The target is SigH from Bacillota, an ECF sigma factor, one of the subunits that direct bacterial RNA polymerase to particular promoters. The binding site spans several helices and their neighbouring loops, mostly in the C-terminal half of the chain shown, and the binder was an 87-residue helical miniprotein. Nothing was tested at the bench, so all structures and changes in binding here are model predictions.

Target sequence: MDDIQYTERALGCERRLYRVAIALLRSDADAADAIQEAVFKGWMHREALRDGERFEAWLMRILVNECRNIQRKWKGRPEPLNEQIVSAQGAPDPALQDAIRRLPERLRLPLLLHHLEGYSLREISSILKIPETTAKSRLYQARSALRQALSPEVGR

Starting binder: MSPKERREKRRRTLLGQLRMNTSWYKEKKARYDKAKEKLDAMSPDDPGYKSVERKLAKLEEQMAELSEEIAEVNAELAEIEEEDAAD

Predicted structure:
Amino acid sequence: MDDIQYTERALGCERRLYRVAIALLRSDADAADAIQEAVFKGWMHREALRDGERFEAWLMRILVNECRNIQRKWKGRPEPLNEQIVSAQGAPDPALQDAIRRLPERLRLPLLLHHLEGYSLREISSILKIPETTAKSRLYQARSALRQALSPEVGR
Amino acid sequence: MSPKERREKRRRTLLGQLRMNTSWYKEKKARYDKAKEKLDAMSPDDPGYKSVERKLAKLEEQMAELSEEIAEVNAELAEIEEEDAAD
């Protein structure tokens, strides 16, 4: 795959990459950095793309790894405060956003990939390198946690 | 747990699910409306026209699935309301 072909395919994914990155990182600057690094690493490793593997899912896997790298760097720093960038897109429910934020990452990633971007269980399995049964179980658990978080309190 | 208490717990769970599904439906609708506006401004011969068409079709499918789930939740809430009225 030459430079032009790679660039065109990577640009075709950019909006999906951004939606996932901003949901994980909640900072436009960090999301941009993660996408830049993922696209660069994808170029460097484009010959590792296996036959039959979709380019988009493969690049999304690289992006998820870059988002995790950035999140590890947060361990000595406060979380980003600029969450209005996330809320400015698609008129999201703040309570739902808070509930998603509180999910453990192992539940949050399958949820975002499925409900935000419409990936199948097979694609989620490939992106996260987990069995399809695990992806299904984590998605169920994530939905259950969100339903409970959004349920009205007893006696309100 | 009494029958009334079980109905109330089920009602709260269903209301949480309704809020969740409605929020995702609204997000998909906003993306759909934006993509529809873009497609309406394009010629069928434009590069990327079919790509936008595929995005619209996928969003429609996701919205239809959410709409069906919302309808199921509302039907179950209506059953609970009937059971409460019968008590």
């Amino acid at each position: 795959m030459d430079d032009i072909q790679y660039t065109e395919r990577a640009l075709g994914c950019e909006r999906r990459l951004y939606r996932v990155a901003i949901a994980l990182l909640r900072s436009d600057a960090d999301a941009a950095d993660a996408i830049q690094e993922a696209v660069f690493k994808g170029w460097m490793h484009r010959e590792a793309l296996r036959d039959g593997e979709r380019f988009e899912a493969w690049l999304m896997r690289i992006l998820v790894n870059e988002c995790r790298n950035i999140q590890r760097k947060w361990k000595g720093r406060p979380e980003p405060l600029n969450e209005q960038i996330v809320s400015a897109q698609g008129a999201p429910d703040p309570a739902l956003q808070d509930a998603i934020r509180r999910l453990p990452e192992r539940l949050r990633l399958p949820l975002l990939l499925h409900h935000l971007e419409g990936y199948s269980l097979r694609e989620i399995s490939s992106i996260l390198k987990i069995p399809e049964t695990t992806a299904k179980s984590r998605l169920y658990q994530a939905r259950s946690a969100l339903r409970q978080a959004l349920s009205p309190e007893v006696g309100r | 747990m009494s029958p009334k208490e079980r109905r109330e717990k089920r009602r709260r769970t269903l209301l949480g699910q309704l809020r969740m599904n409605t929020s995702w439906y609204k997000e998909k609708k906003a993306r759909y409306d934006k993509a529809k506006e873009k497609l309406d401004a394009m010629s069928p011969d434009d590069p990327g026209y079919k790509s936008v068409e595929r995005k619209l079709a996928k969003l429609e499918e996701q919205m239809a699935e959410l709409s069906e789930e919302i309808a199921e939740v509302n039907a179950e809430l209506a059953e609970i309301e009937e059971e409460d009225a019968a008590d």

The binder's first helix made most of the starting contacts. Its Arg12 and Leu15 lay against the target's Pro152, its Arg19 paired with Asp93, and its Met20 and Trp24 rested on patches around Leu146 and Leu111. Farther along, its Lys28 and Arg31 hydrogen-bonded to the target backbone at His115 and Leu116. Each variant was built on, and compared with, the best design so far.

R12S scored about level with the starting design. The binder's Arg12 had packed against the target's Pro152 and Val154. Serine gave that up, but kept a backbone hydrogen bond to Ser151 and added a bond to the Pro152 backbone, so the long side chain seemed dispensable.

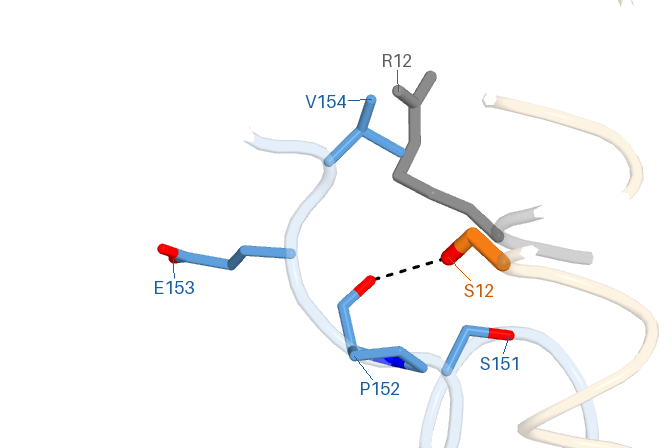
R12S beside the target's Ser151, Pro152 and Val154, with the old side chain in gray, the new one in orange and target residues in blue. Here and below, any dashes link polar atoms that lie close in one sampled model; the discussion ignores those that don't recur across predictions.

With R12I+L15I+G16F+E27R, predicted affinity fell sharply, and the model could no longer place the binder reliably. The binder's Gly16 had sat close to the target's Arg147, Leu150, Ser151 and Pro152, where a phenyl ring may not fit. The other edits could also have contributed, since two altered residues that leaned on Pro152.

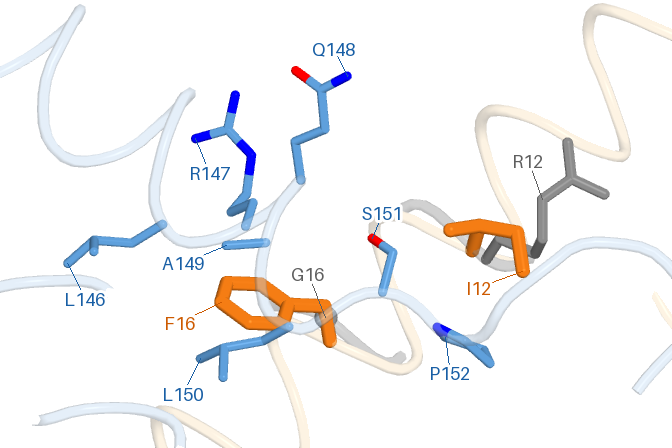
G16F and R12I laid onto the earlier design's pose, near target residues Leu146 to Pro152.

R31K scored below the starting design. The binder's Arg31 had packed against the target's Arg19, despite their shared charge, and hydrogen-bonded to the Leu116 backbone. Lysine lost both contacts while staying near that positive charge, possibly leaving repulsion with nothing to offset it.

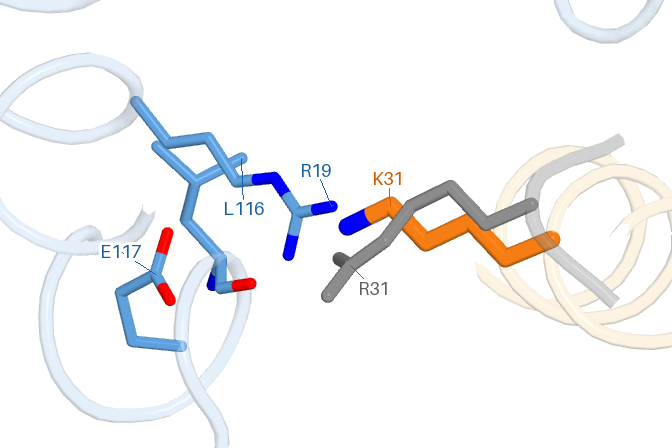
R31K with the target's Arg19, Leu116 and Glu117.

The predicted effect of S23L was negative. Serine had only brushed the target's Asp93 and Leu96, whereas leucine packed against both and against Leu150, and the binder's Trp24 gained contact with Leu116. However, the binder's Arg19 lost its salt bridge to Asp93, and its Arg12 came off Pro152. The added bulk may have displaced more useful interactions than it supplied.

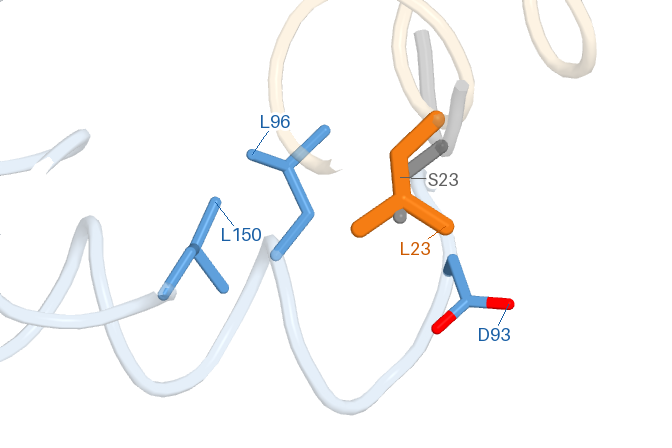
S23L among the target's Asp93, Leu96 and Leu150.

N21V raised predicted affinity and became the best design so far. Neither asparagine nor valine at this first-helix position touched the target consistently, so the contacts do not explain the gain.

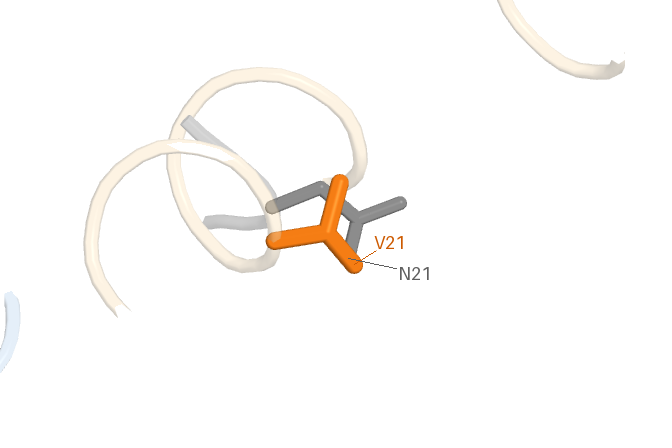
N21V, with no target residue close enough to be drawn.

R31M left the prediction essentially unchanged. Methionine gave up the hydrogen bond to the target's Leu116 and only grazed its Arg19, but it also removed the positive charge. Relief from repulsion may have balanced the lost contacts, a trade that lysine could not offer.

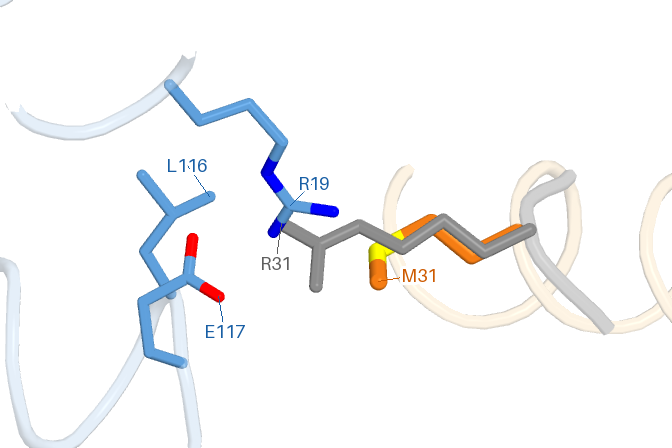
R31M near the target's Arg19, Leu116 and Glu117.

G16M+Q17Y+R19L+K28I scored far below the best design so far, and no dependable complex emerged. The edits removed the binder side chains that paired with the target's Asp93 and bonded to the backbone of His115 and Leu116. They also put larger residues at positions 16 and 17, beside the target's Arg147. Any of these changes could have mattered.

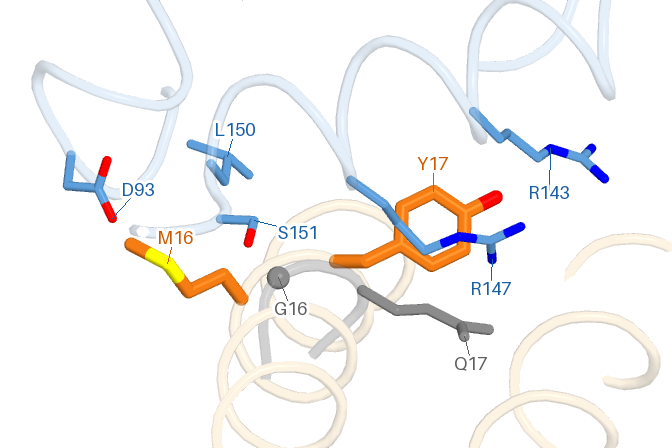
Q17Y and G16M near the target's Arg143, Arg147, Leu150 and Ser151.

For L15F+Q17E+R19Y+R31W, the predicted effect was strongly negative, with the binder's position left uncertain. Aromatic rings replaced binder residues that had contacted the target's Pro152, Asp93 and Leu116, while glutamate replaced the glutamine lying against Arg147. Losing the Asp93 salt bridge was a feature shared with the preceding variant, though neither isolated it.

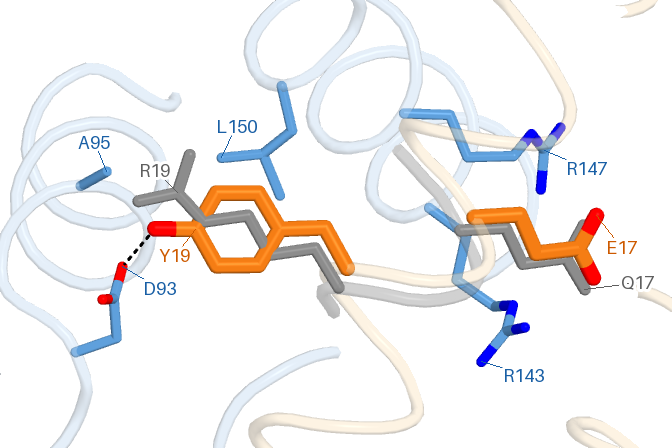
R19Y and Q17E with the target's Asp93, Arg147 and Leu150.

T13P made no appreciable difference to predicted affinity. Threonine and proline both made only glancing contact with the target's Arg147 and Ser151. Proline usually disrupts a helix, but the model tolerated it here.

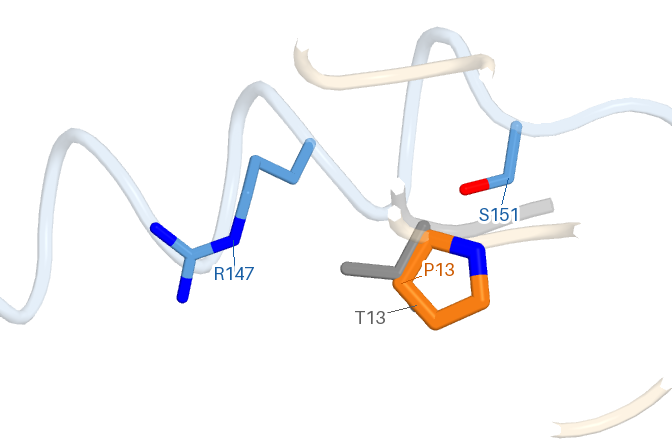
T13P next to the target's Arg147 and Ser151.

Predicted affinity dropped steeply with M20V+V21L+R31K+I70M, which had no trustworthy binding pose. The binder's Met20 had reached the target's Leu146 and Arg147, and the shorter, branched valine might not span that gap. Yet the variant also replaced the helpful Val21, repeated R31K and changed Ile70, a second-helix residue without lasting target contact, so the cause remained open.

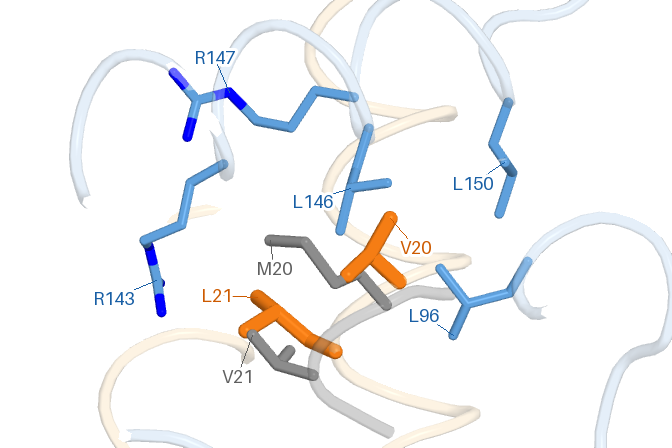
M20V and V21L in the vicinity of the target's Arg143, Leu146, Arg147 and Leu150.

E8R+R12E+R31K+E69I also scored far lower, leaving the docking unresolved. In the best design so far, Glu69 on the binder's second helix formed a salt bridge with the target's Arg143, which isoleucine cannot make. That loss came together with R31K and with charge reversals at position 12, by the target's Pro152, and position 8, away from the interface.

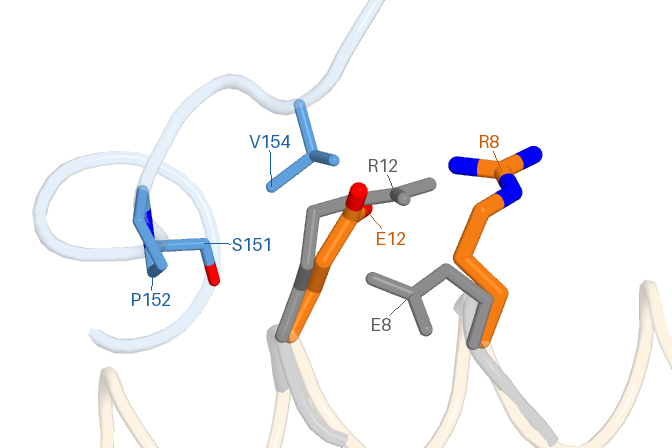
R12E and E8R laid onto the earlier design's pose, with the target's Ser151, Pro152 and Val154.

The predicted effect of Q62F was neutral. On the binder's second helix, glutamine had skimmed the target's Glu117 and Gly118, while phenylalanine settled against His114 and His115. Aromatic rings often pair well with histidine, but the added packing brought no evident benefit.

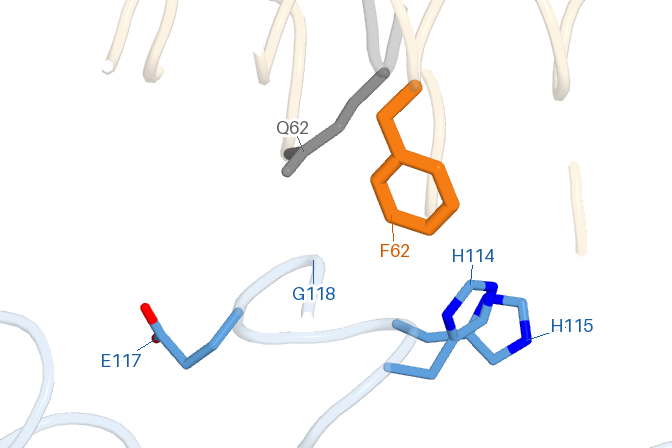
Q62F with the target's His114, His115, Glu117 and Gly118.

E8R+R12L+T13L+K28R scored on a par with the best design so far. The binder's Leu12 preserved arginine's contacts with the target's Ser151, Pro152 and Val154, and its Leu13 added packing against Arg147 and Gln148. Its Arg28 kept the bond to the His115 backbone but not the one to Leu116, and its Arg8 stayed clear of the target. Small gains and losses may have cancelled.

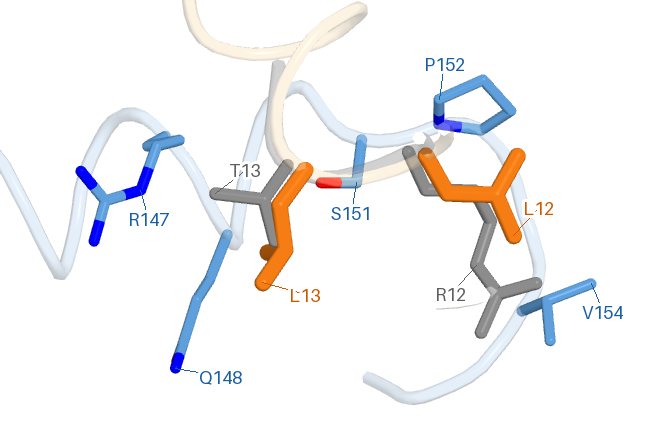
R12L and T13L beside the target's Arg147, Gln148, Pro152 and Val154.

R12K+T13E+L15R+E69V brought a large fall in predicted affinity, and the model found no convincing placement. A charged arginine replaced the binder leucine that had rested on the target's nonpolar Pro152, and valine ruled out the salt bridge to Arg143. Since binder positions 12 and 13 had tolerated other substitutions, the edits at 15 and 69 were the likelier causes, though neither was tested alone.

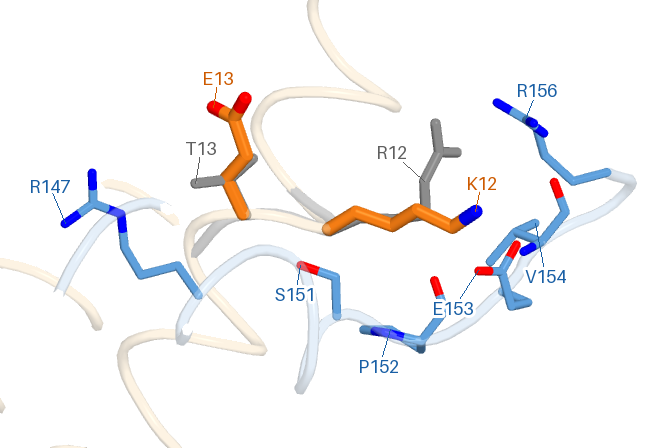
R12K and T13E laid onto the earlier design's pose, near the target's Arg147, Ser151, Pro152 and Val154.

T13D+S23G+W24F+E27N scored above the best design so far and took its place. The binder's Glu27 had hardly reached the target's Leu116, but asparagine packed against it and Gly90, and its amide could donate the new hydrogen bond to the Gly90 backbone. The binder's Phe24 kept tryptophan's contacts with Leu111 and His115, exchanging those with Leu96 and Leu146 for Leu116.

The binder's Gly23 and Asp13 touched the target only lightly, and its Lys58 no longer sat near the like-charged target Arg16. Smaller side chains at 23, 24 and 27 may have let the helix seat more comfortably, but the gain belonged to the four edits together.

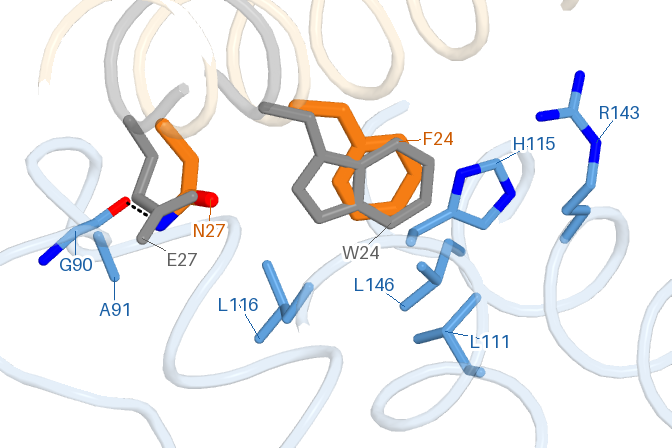
W24F and E27N with the target's Gly90, Leu111, His115 and Leu116.

On this new background, R12L neither raised nor lowered predicted affinity noticeably. Leucine again retained the backbone bond to the target's Ser151 and the packing on Pro152 and Val154, suggesting that arginine's charge was unnecessary there. A salt bridge appeared between the binder's Asp13 and the target's Arg147, without any clear payoff.

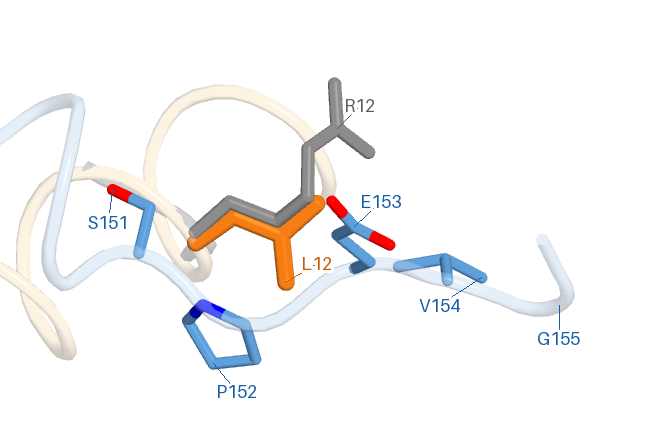
R12L against the target's Ser151, Pro152 and Val154.

R31K, applied to the same design, scored about the same. Lysine lost the salt bridge that Arg31 now made with the target's Glu117 and remained near the target's Arg19. This time it kept the hydrogen bond to Leu116, and the binder's Gln62 gained one to the Gly118 backbone. Those bonds may explain why the edit was tolerated here when it had been costly earlier.

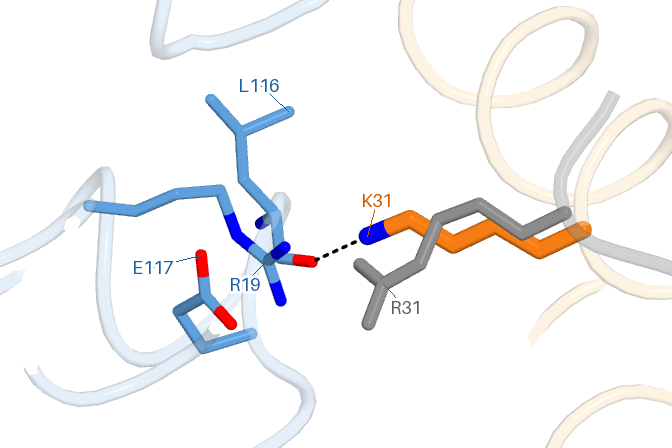
R31K alongside the target's Arg19, Leu116 and Glu117.

The best design overall carried N21V together with T13D+S23G+W24F+E27N. It scored far above the starting design, and its interface was predicted with confidence.

Final binder: MSPKERREKRRRDLLGQLRMVTGFYKNKKARYDKAKEKLDAMSPDDPGYKSVERKLAKLEEQMAELSEEIAEVNAELAEIEEEDAAD

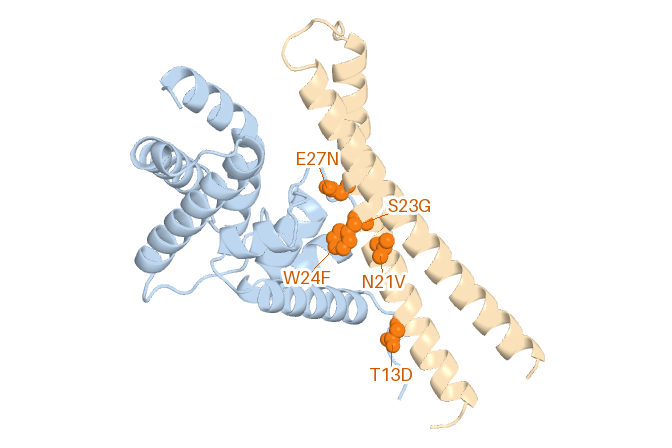
The whole final complex, with the target in pale blue, the binder in pale orange and side chains that differ from the start as orange spheres.

For this target, the predictions favor a helix with nonpolar side chains along its contact face: Leu15 on the target's Pro152, Met20 against Arg143, Leu146 and Arg147, and Phe24 on Leu111, His115 and Leu116. Polar groups complete the modelled interface, with the binder's Asn27, Lys28 and Arg31 bonding to the target backbone at Gly90, His115 and Leu116, respectively. Salt bridges join the binder's Arg19 to Asp93, Arg31 to Glu117 and Glu69 to Arg143. Valine is favored over asparagine at binder position 21, for reasons the contacts do not reveal, while positions 12, 13 and 62 allow some freedom.

The predictions argue against bulk at binder position 23, and suggest that lysine at 31 is at best neutral. More tentatively, because the evidence came only from combined edits, they favor keeping Gly16 small, retaining Leu15, Gln17 and Met20, and preserving the salt bridges to the target's Asp93 and Arg143. Extra packing alone was no guarantee of higher predicted affinity.